The surface this nanobody covers on the UPF0235 protein GEU88_19510, from Actinomycetota, is made of several β-strands, their connecting loops and a neighbouring helix. The structures and binding outcomes described here are all computed, and none has been tested by experiment.

The target, which may be one domain of the protein: MAEPDATIEVLVRPRAARDEVAGEHAGAIVIRVTAPPADGRANAAVRKLIAKRAGVAAGRVEIVRGQAARQKLVRVRGIEPGRLRSALLGYGTRQRPIRR

The starting nanobody: QVQLQESGGGLVQAGGSLRLSCAASGRISSISLMGWYRQAPGKEREFVATIFSSGLTEYADSVKGRFTISRDNAKNTVYLQMNSLKPEDTAVYYCAAILSSGVYSKGNPSSYDYWGQGTQVTVSS

Predicted structure:
Amino acid sequence: MAEPDATIEVLVRPRAARDEVAGEHAGAIVIRVTAPPADGRANAAVRKLIAKRAGVAAGRVEIVRGQAARQKLVRVRGIEPGRLRSALLGYGTRQRPIRR
Amino acid sequence: QVQLQESGGGLVQAGGSLRLSCAASGRISSISLMGWYRQAPGKEREFVATIFSSGLTEYADSVKGRFTISRDNAKNTVYLQMNSLKPEDTAVYYCAAILSSGVYSKGNPSSYDYWGQGTQVTVSS
Repeated sequence: MAEPDATIEVLVRPRAARDEVAGEHAGAIVIRVTAPPADGRANAAVRKLIAKRAGVAAGRVEIVRGQAARQKLVRVRGIEPGRLRSALLGYGTRQRPIRR
Repeated sequence: QVQLQESGGGLVQAGGSLRLSCAASGRISSISLMGWYRQAPGKEREFVATIFSSGLTEYADSVKGRFTISRDNAKNTVYLQMNSLKPEDTAVYYCAAILSSGVYSKGNPSSYDYWGQGTQVTVSS
């Protein structure tokens, strides 16, 4: 098994001013999206935002549970769990290559 | 630190049921998720099921519809109800936990912080 993967719980807050990661609540990553809740547009926005932050193609991001709910389980291939968490929360190492 | 203790394994006929338990003790307030993996002789440890503190769950395709993971927060215990057991379910079943990160790797068991000692499940035909 050569390719890393990471699975994380996401709490979606819809109808926001912009798509963004808005921190952490009760162990879940909070993601604000402009799209309305409970349809494919919110899910597409979540996948796109996570893929951008993780530095992977959008096809590597799958919502594995909660497609119609605000609480979602999201799997990302091509990134290790610690890097995914850091990339989403902005702690330590950034998504982009290290700048000195 | 955290200790995990599995129980409930045993020998069962195909088509039967077992319920596994995993009790967590120690510094358990920071456990963000718990799950079950299994390992048959000569095979790699494989994912079975995970439950988050929120109650969200994920299952391996091979057990979906037959196994149910649940938790009792008051007892800090996670259960695996295994129904319609098949001989291919024979394995040592391990409980695992991740503390603060809230992120796990389905494909890489070494991403888990703590493991139990395992409990044998044997399904005879």

Numbering is sequential along each chain, with no antibody scheme. Residues belong to the binder unless marked as the target's. Each variant is built on the template, the best design so far, beginning with a nanobody that has no reliably modelled pose.

With Y104A, in CDR3, the predicted affinity for the target falls. A phenol side chain shrinks to a methyl group, but neither design docks convincingly, so no contact explains the loss.

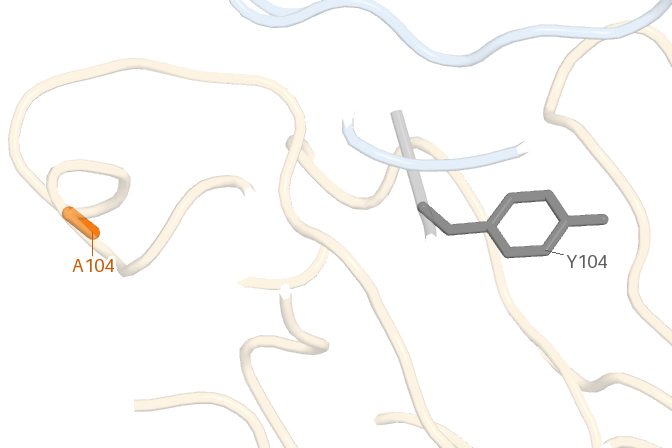
Y104A, with the old binder laid onto the new pose and no target residue near enough to draw; close-ups show old side chains gray, new ones orange and target residues blue. Here and below, any dashes link polar atoms that lie close in one sampled model; a bond that most other predictions lack is treated as absent in the text.

The L56F variant, altered in CDR2, is predicted to gain affinity and becomes the template. A definite pose emerges, with F56 against target E9, R65, Q71, K72 and L73. Most of these have polar tips but aliphatic stems, which a flat ring probably covers better than leucine does.

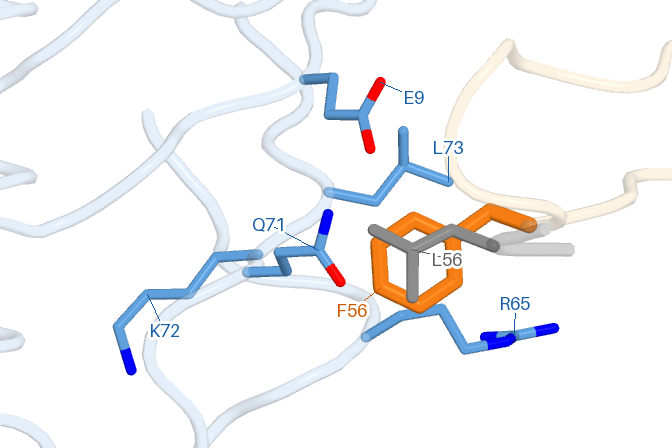
L56F among target E9, R65, Q71, K72 and L73.

In predicted binding, F52P with S101F and Y104P is a large step backward. In the template, F52 rests on target E9 and L73, S101 hydrogen-bonds to target E24 and R85, and Y104 pairs backbones with target T7. The variant has no dependable pose. Proline lacks an amide hydrogen and could disrupt that pairing, though any of the replacements may contribute.

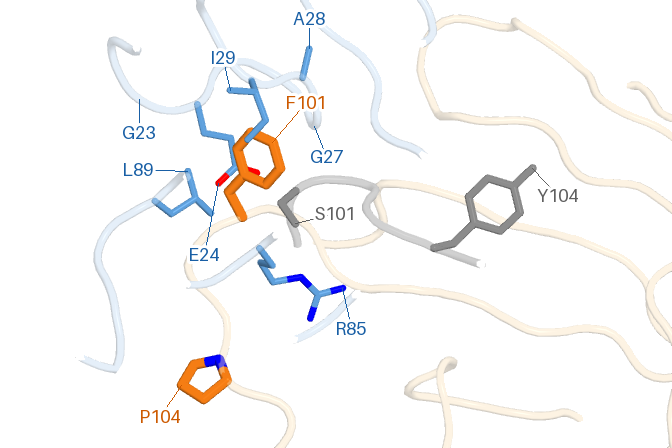
S101F and Y104P laid onto the earlier pose, near target E24, G27, I29, R85 and L89.

E58V, in CDR2, gives a worse predicted binder. E58 lies against target L73 and forms a salt bridge with target R75. Valine cannot supply the charge, which may be why the docking becomes uncertain.

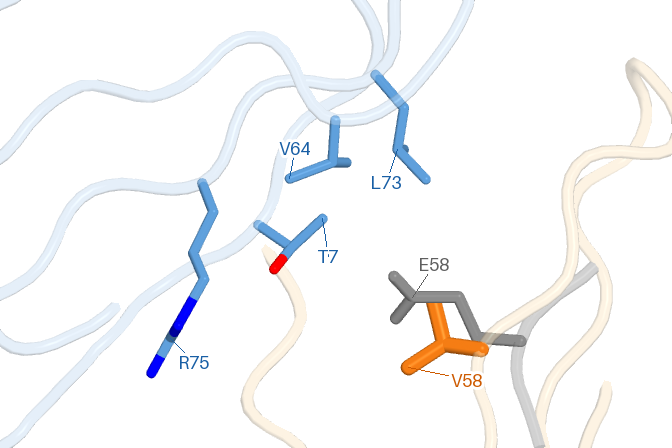
E58V beside target T7, V64, L73 and R75.

With S32T, F52L and V103R, computed affinity falls steeply and the pose is no longer defined. S32 in CDR1 only grazes target G27, whereas F52 covers target E9 and L73, and V103 nestles among target I8, P81, L84 and R85. Putting arginine in that largely nonpolar site, beside another arginine, is a plausible cause but is not tested alone.

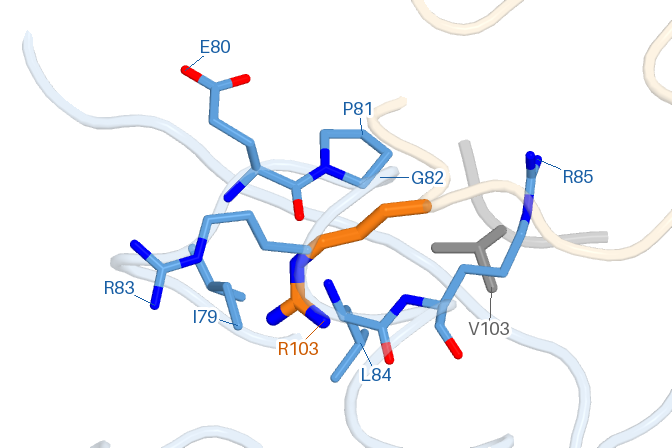
V103R laid onto the earlier pose, near target P81, L84 and R85.

The F52I, F56Y and Y104V variant is expected to lose much of its affinity, and it cannot be placed reliably. Three packed rings change at once: the two sharing target E9 and L73, and the one on target T7. Even the conservative F56Y therefore cannot be judged separately.

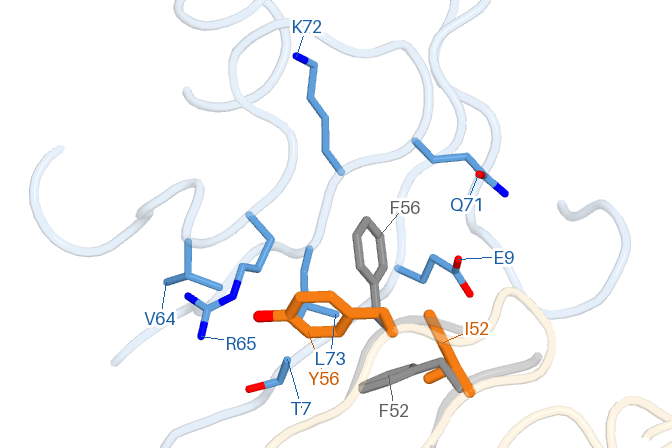
F56Y and F52I laid onto the earlier pose, with target T7, E9, R65, Q71 and L73.

For modelled binding, F56E with K106E is a major setback. K106 sits close to target R75, so reversing its charge looks reasonable, yet no clear pose survives. Trading the F56 ring for a carboxylate near target E9 may outweigh any relief.

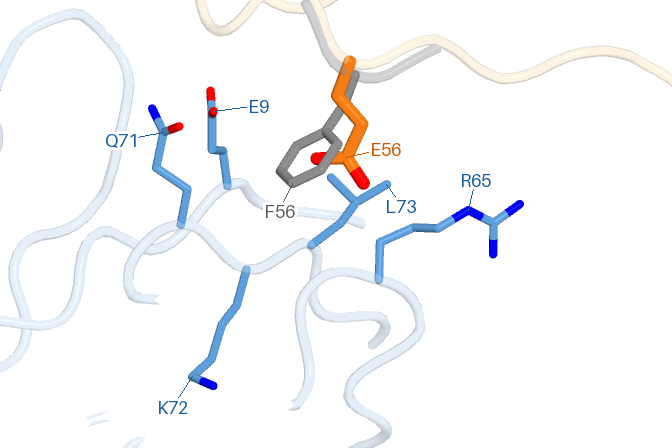
F56E laid onto the earlier pose, among target E9, R65, Q71, K72 and L73.

E58W, S100D and S105H make a far worse predicted binder, with no settled pose. The salt bridge to target R75 becomes impossible, an acid arrives near target E24, and the serine that hydrogen-bonds to target D5 is gone. Each could hurt.

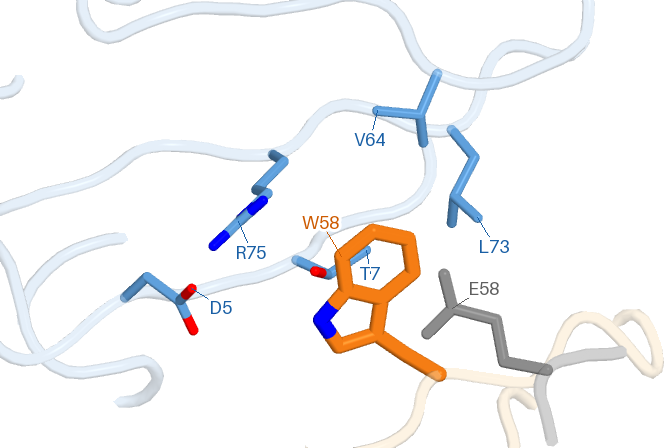
E58W with target D5, T7, V64, L73 and R75.

With S54I and G102N, predicted affinity drops and the placement becomes doubtful. S54 hydrogen-bonds to target E9, which an isoleucine side chain cannot do, while G102 skims target T7, I8, E9 and G27, where asparagine may fit poorly. The two effects cannot be separated.

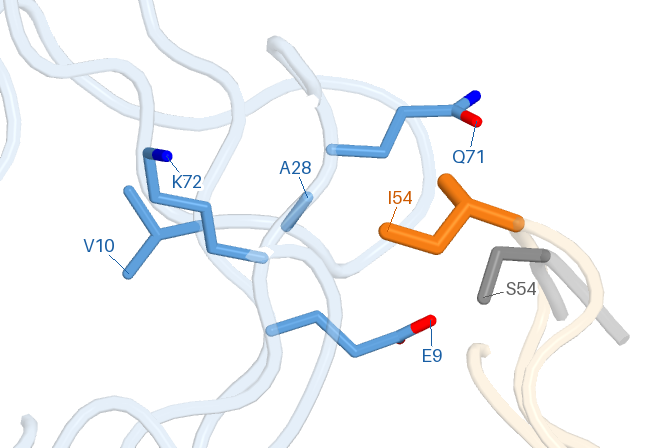
S54I near target E9, V10, A28 and Q71.

The S54F variant is predicted to gain a great deal of affinity and is carried forward. Where serine offers a hydrogen bond to target E9, F54 bonds to it through the backbone and lays its ring on target E9, A28 and Q71. S53 also picks up bonds to target E9, and F52 reaches target T7. This fuller CDR2 contact apparently outweighs losses elsewhere, including a bond from S101 to target R85.

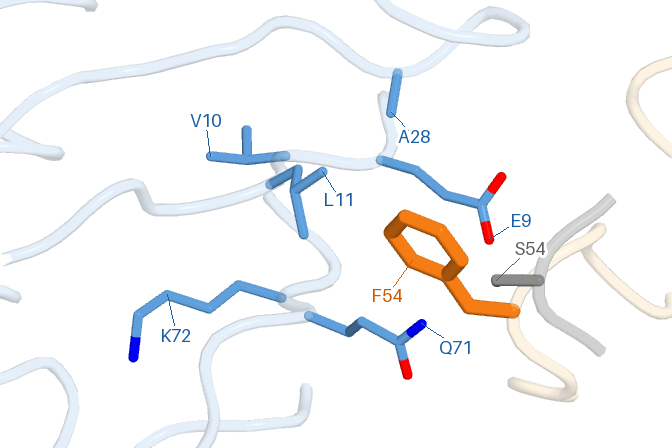
S54F with target E9, V10, L11, A28 and Q71.

In computed binding, F54R with S100A and S105R is a long step backward, leaving no trustworthy pose. The newly packed ring is removed, as is the small serine that bonds to target D5 beside target P81. Long, charged side chains may suit neither site, and the role of S100A, by target R85, is unresolved.

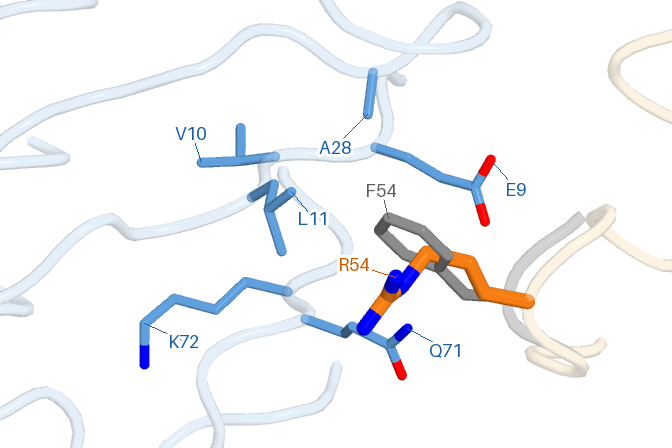
F54R laid onto the earlier pose, near target E9, A28 and Q71.

S53R, K106Y and S111Y give a better predicted binder and the next template. R53 keeps the backbone bond to target E9, while its side chain bonds to the backbone of target A26 instead. In CDR3, two scarcely engaged positions now pack, Y106 on target T7 and Y111 on target P81. E58 gains a salt bridge to target R65, although S105 lets go of target D5. The added aromatic surface probably helps, but the credit belongs to the set.

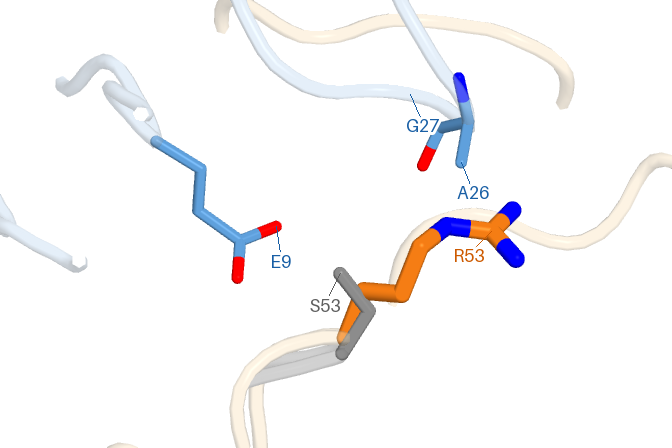
S53R beside target E9, A26 and G27.

With F56S, modelled affinity declines. The ring spans target R65, G66, Q71, K72 and L73, whereas serine merely brushes the first of these. A new backbone bond from T57 to target R65 does not make up the difference, which suggests that the ring's packing matters in itself.

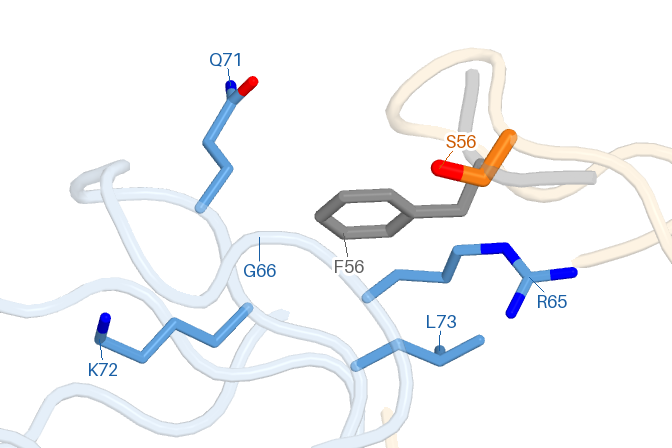
F56S among target R65, G66, Q71, K72 and L73.

The F54S and Y106H variant is expected to lose affinity heavily. Serine still bonds to target E9, but the ring's packing disappears, R53 loses its bonds to target E9 and A26, and H106 leaves target T7. Given the earlier gain from S54F alone, the reversion probably explains much of this.

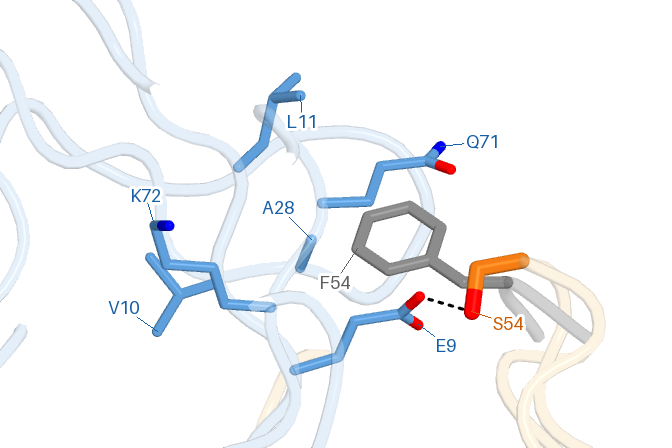
F54S with target E9, V10, A28 and Q71.

In predicted binding, S100G is neither a gain nor a loss, and the template keeps serine. S100 has only a glancing contact with target R85 and glycine makes no lasting one, so little seems to depend on this side chain.

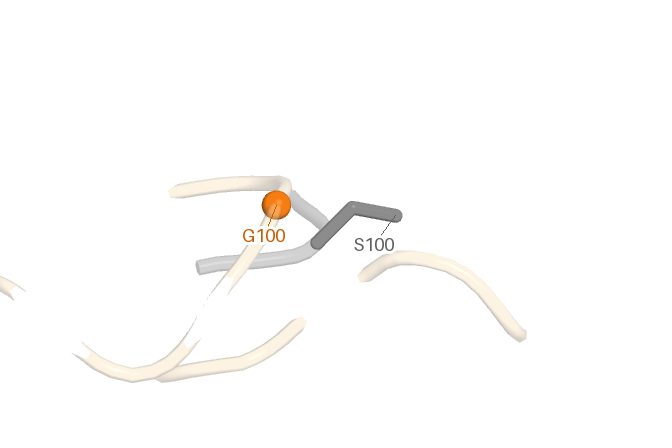
S100G, with no target residue close enough to draw.

G102L with V103A yields a better predicted binder, and both replacements are kept. G102 pairs backbones with target E9, while V103 packs against target I8, I29, P81, L84 and R85. Afterwards that pairing is gone, L102 reaches target E24, G27, R85 and L89, and A103 retains only target P81. S105 also regains a bond to target D5. The bulk moves one position along CDR3, and the smaller alanine may make room for it.

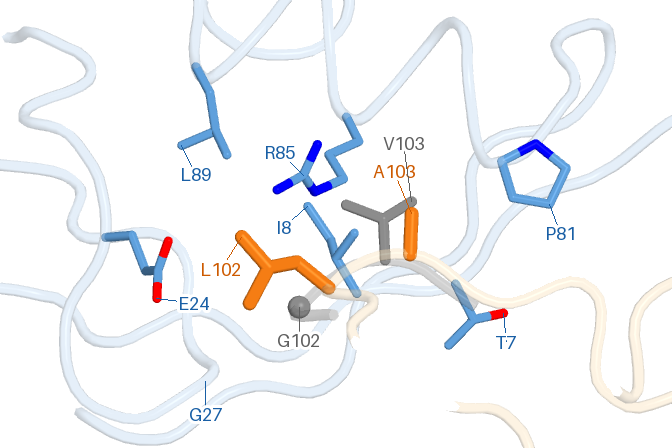
G102L and V103A near target I8, E24, G27, P81, R85 and L89.

With F52V, F56E and S105Q, predicted affinity falls sharply and the pose shifts. V52 keeps target L73 but loses target T7 and E9, E56 exchanges broad packing for a bond to the backbone of target G66, and Q105 touches target D5 without bonding. R53 gains a salt bridge to target E9, but both it and F54 lose their backbone bonds there. The two rings may help hold CDR2 in register.

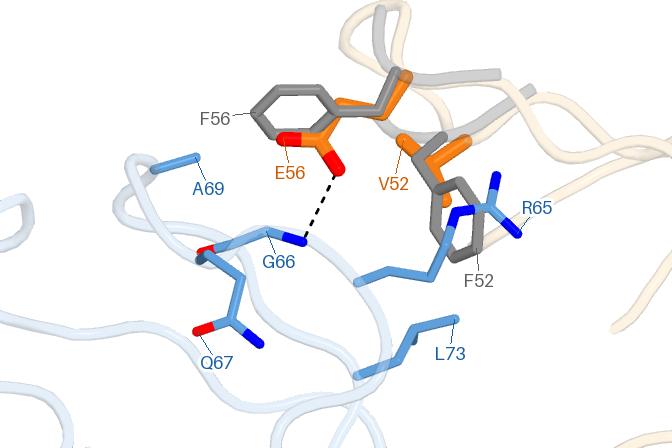
F56E and F52V, with the old binder laid onto the new pose, near target R65, G66 and L73.

The R53S, F54A and Y106H variant is predicted to lose substantial affinity. Both CDR2 positions keep their backbone bonds to target E9, and H106 still lies on target T7. What goes is the packing of F54 on target E9, A28 and Q71, along with the contact between F56 and target G66. Hydrogen bonds alone seem unable to stand in for the ring.

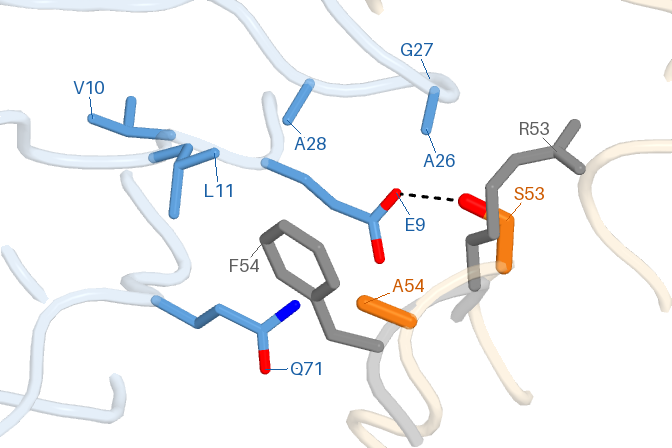
F54A and R53S with target E9, A26, A28 and Q71.

The best design overall carries S53R, S54F, L56F, G102L, V103A, K106Y and S111Y. It has a confidently modelled interface and is predicted to bind far better than the starting nanobody.

Its sequence: QVQLQESGGGLVQAGGSLRLSCAASGRISSISLMGWYRQAPGKEREFVATIFRFGFTEYADSVKGRFTISRDNAKNTVYLQMNSLKPEDTAVYYCAAILSSLAYSYGNPSYYDYWGQGTQVTVSS

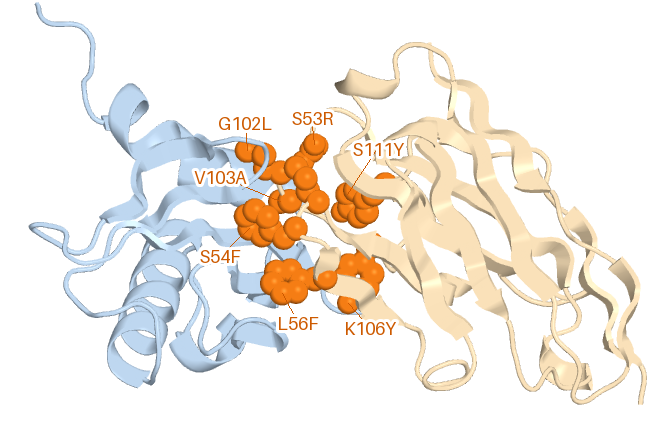
The whole final complex, with the target pale blue, the binder pale orange and side chains that differ from the start as orange spheres.

On this target, the predictions favor an aromatic CDR2 laid across the strands. The clearest evidence is for phenylalanine at binder position 54, over target E9, A28 and Q71, and at 56, over target R65 and Q71 to L73. F52 extends that surface, the backbones of R53 and F54 bond to target E9, and an acid at 58 pairs with a nearby target arginine.

In CDR3, where most evidence comes from combined replacements, they favor leucine at 102 against the target helix with alanine beside it, a small hydrogen-bonding residue at 105 for target D5, and tyrosines at 106 and 111 on target T7 and P81. Y104 pairs backbones with target T7, while position 100 tolerates glycine. The predictions disfavor small or charged residues in place of the CDR2 rings, removal of the acid at 58 and, less certainly, proline at 52 or 104 and arginine at 103 or 105.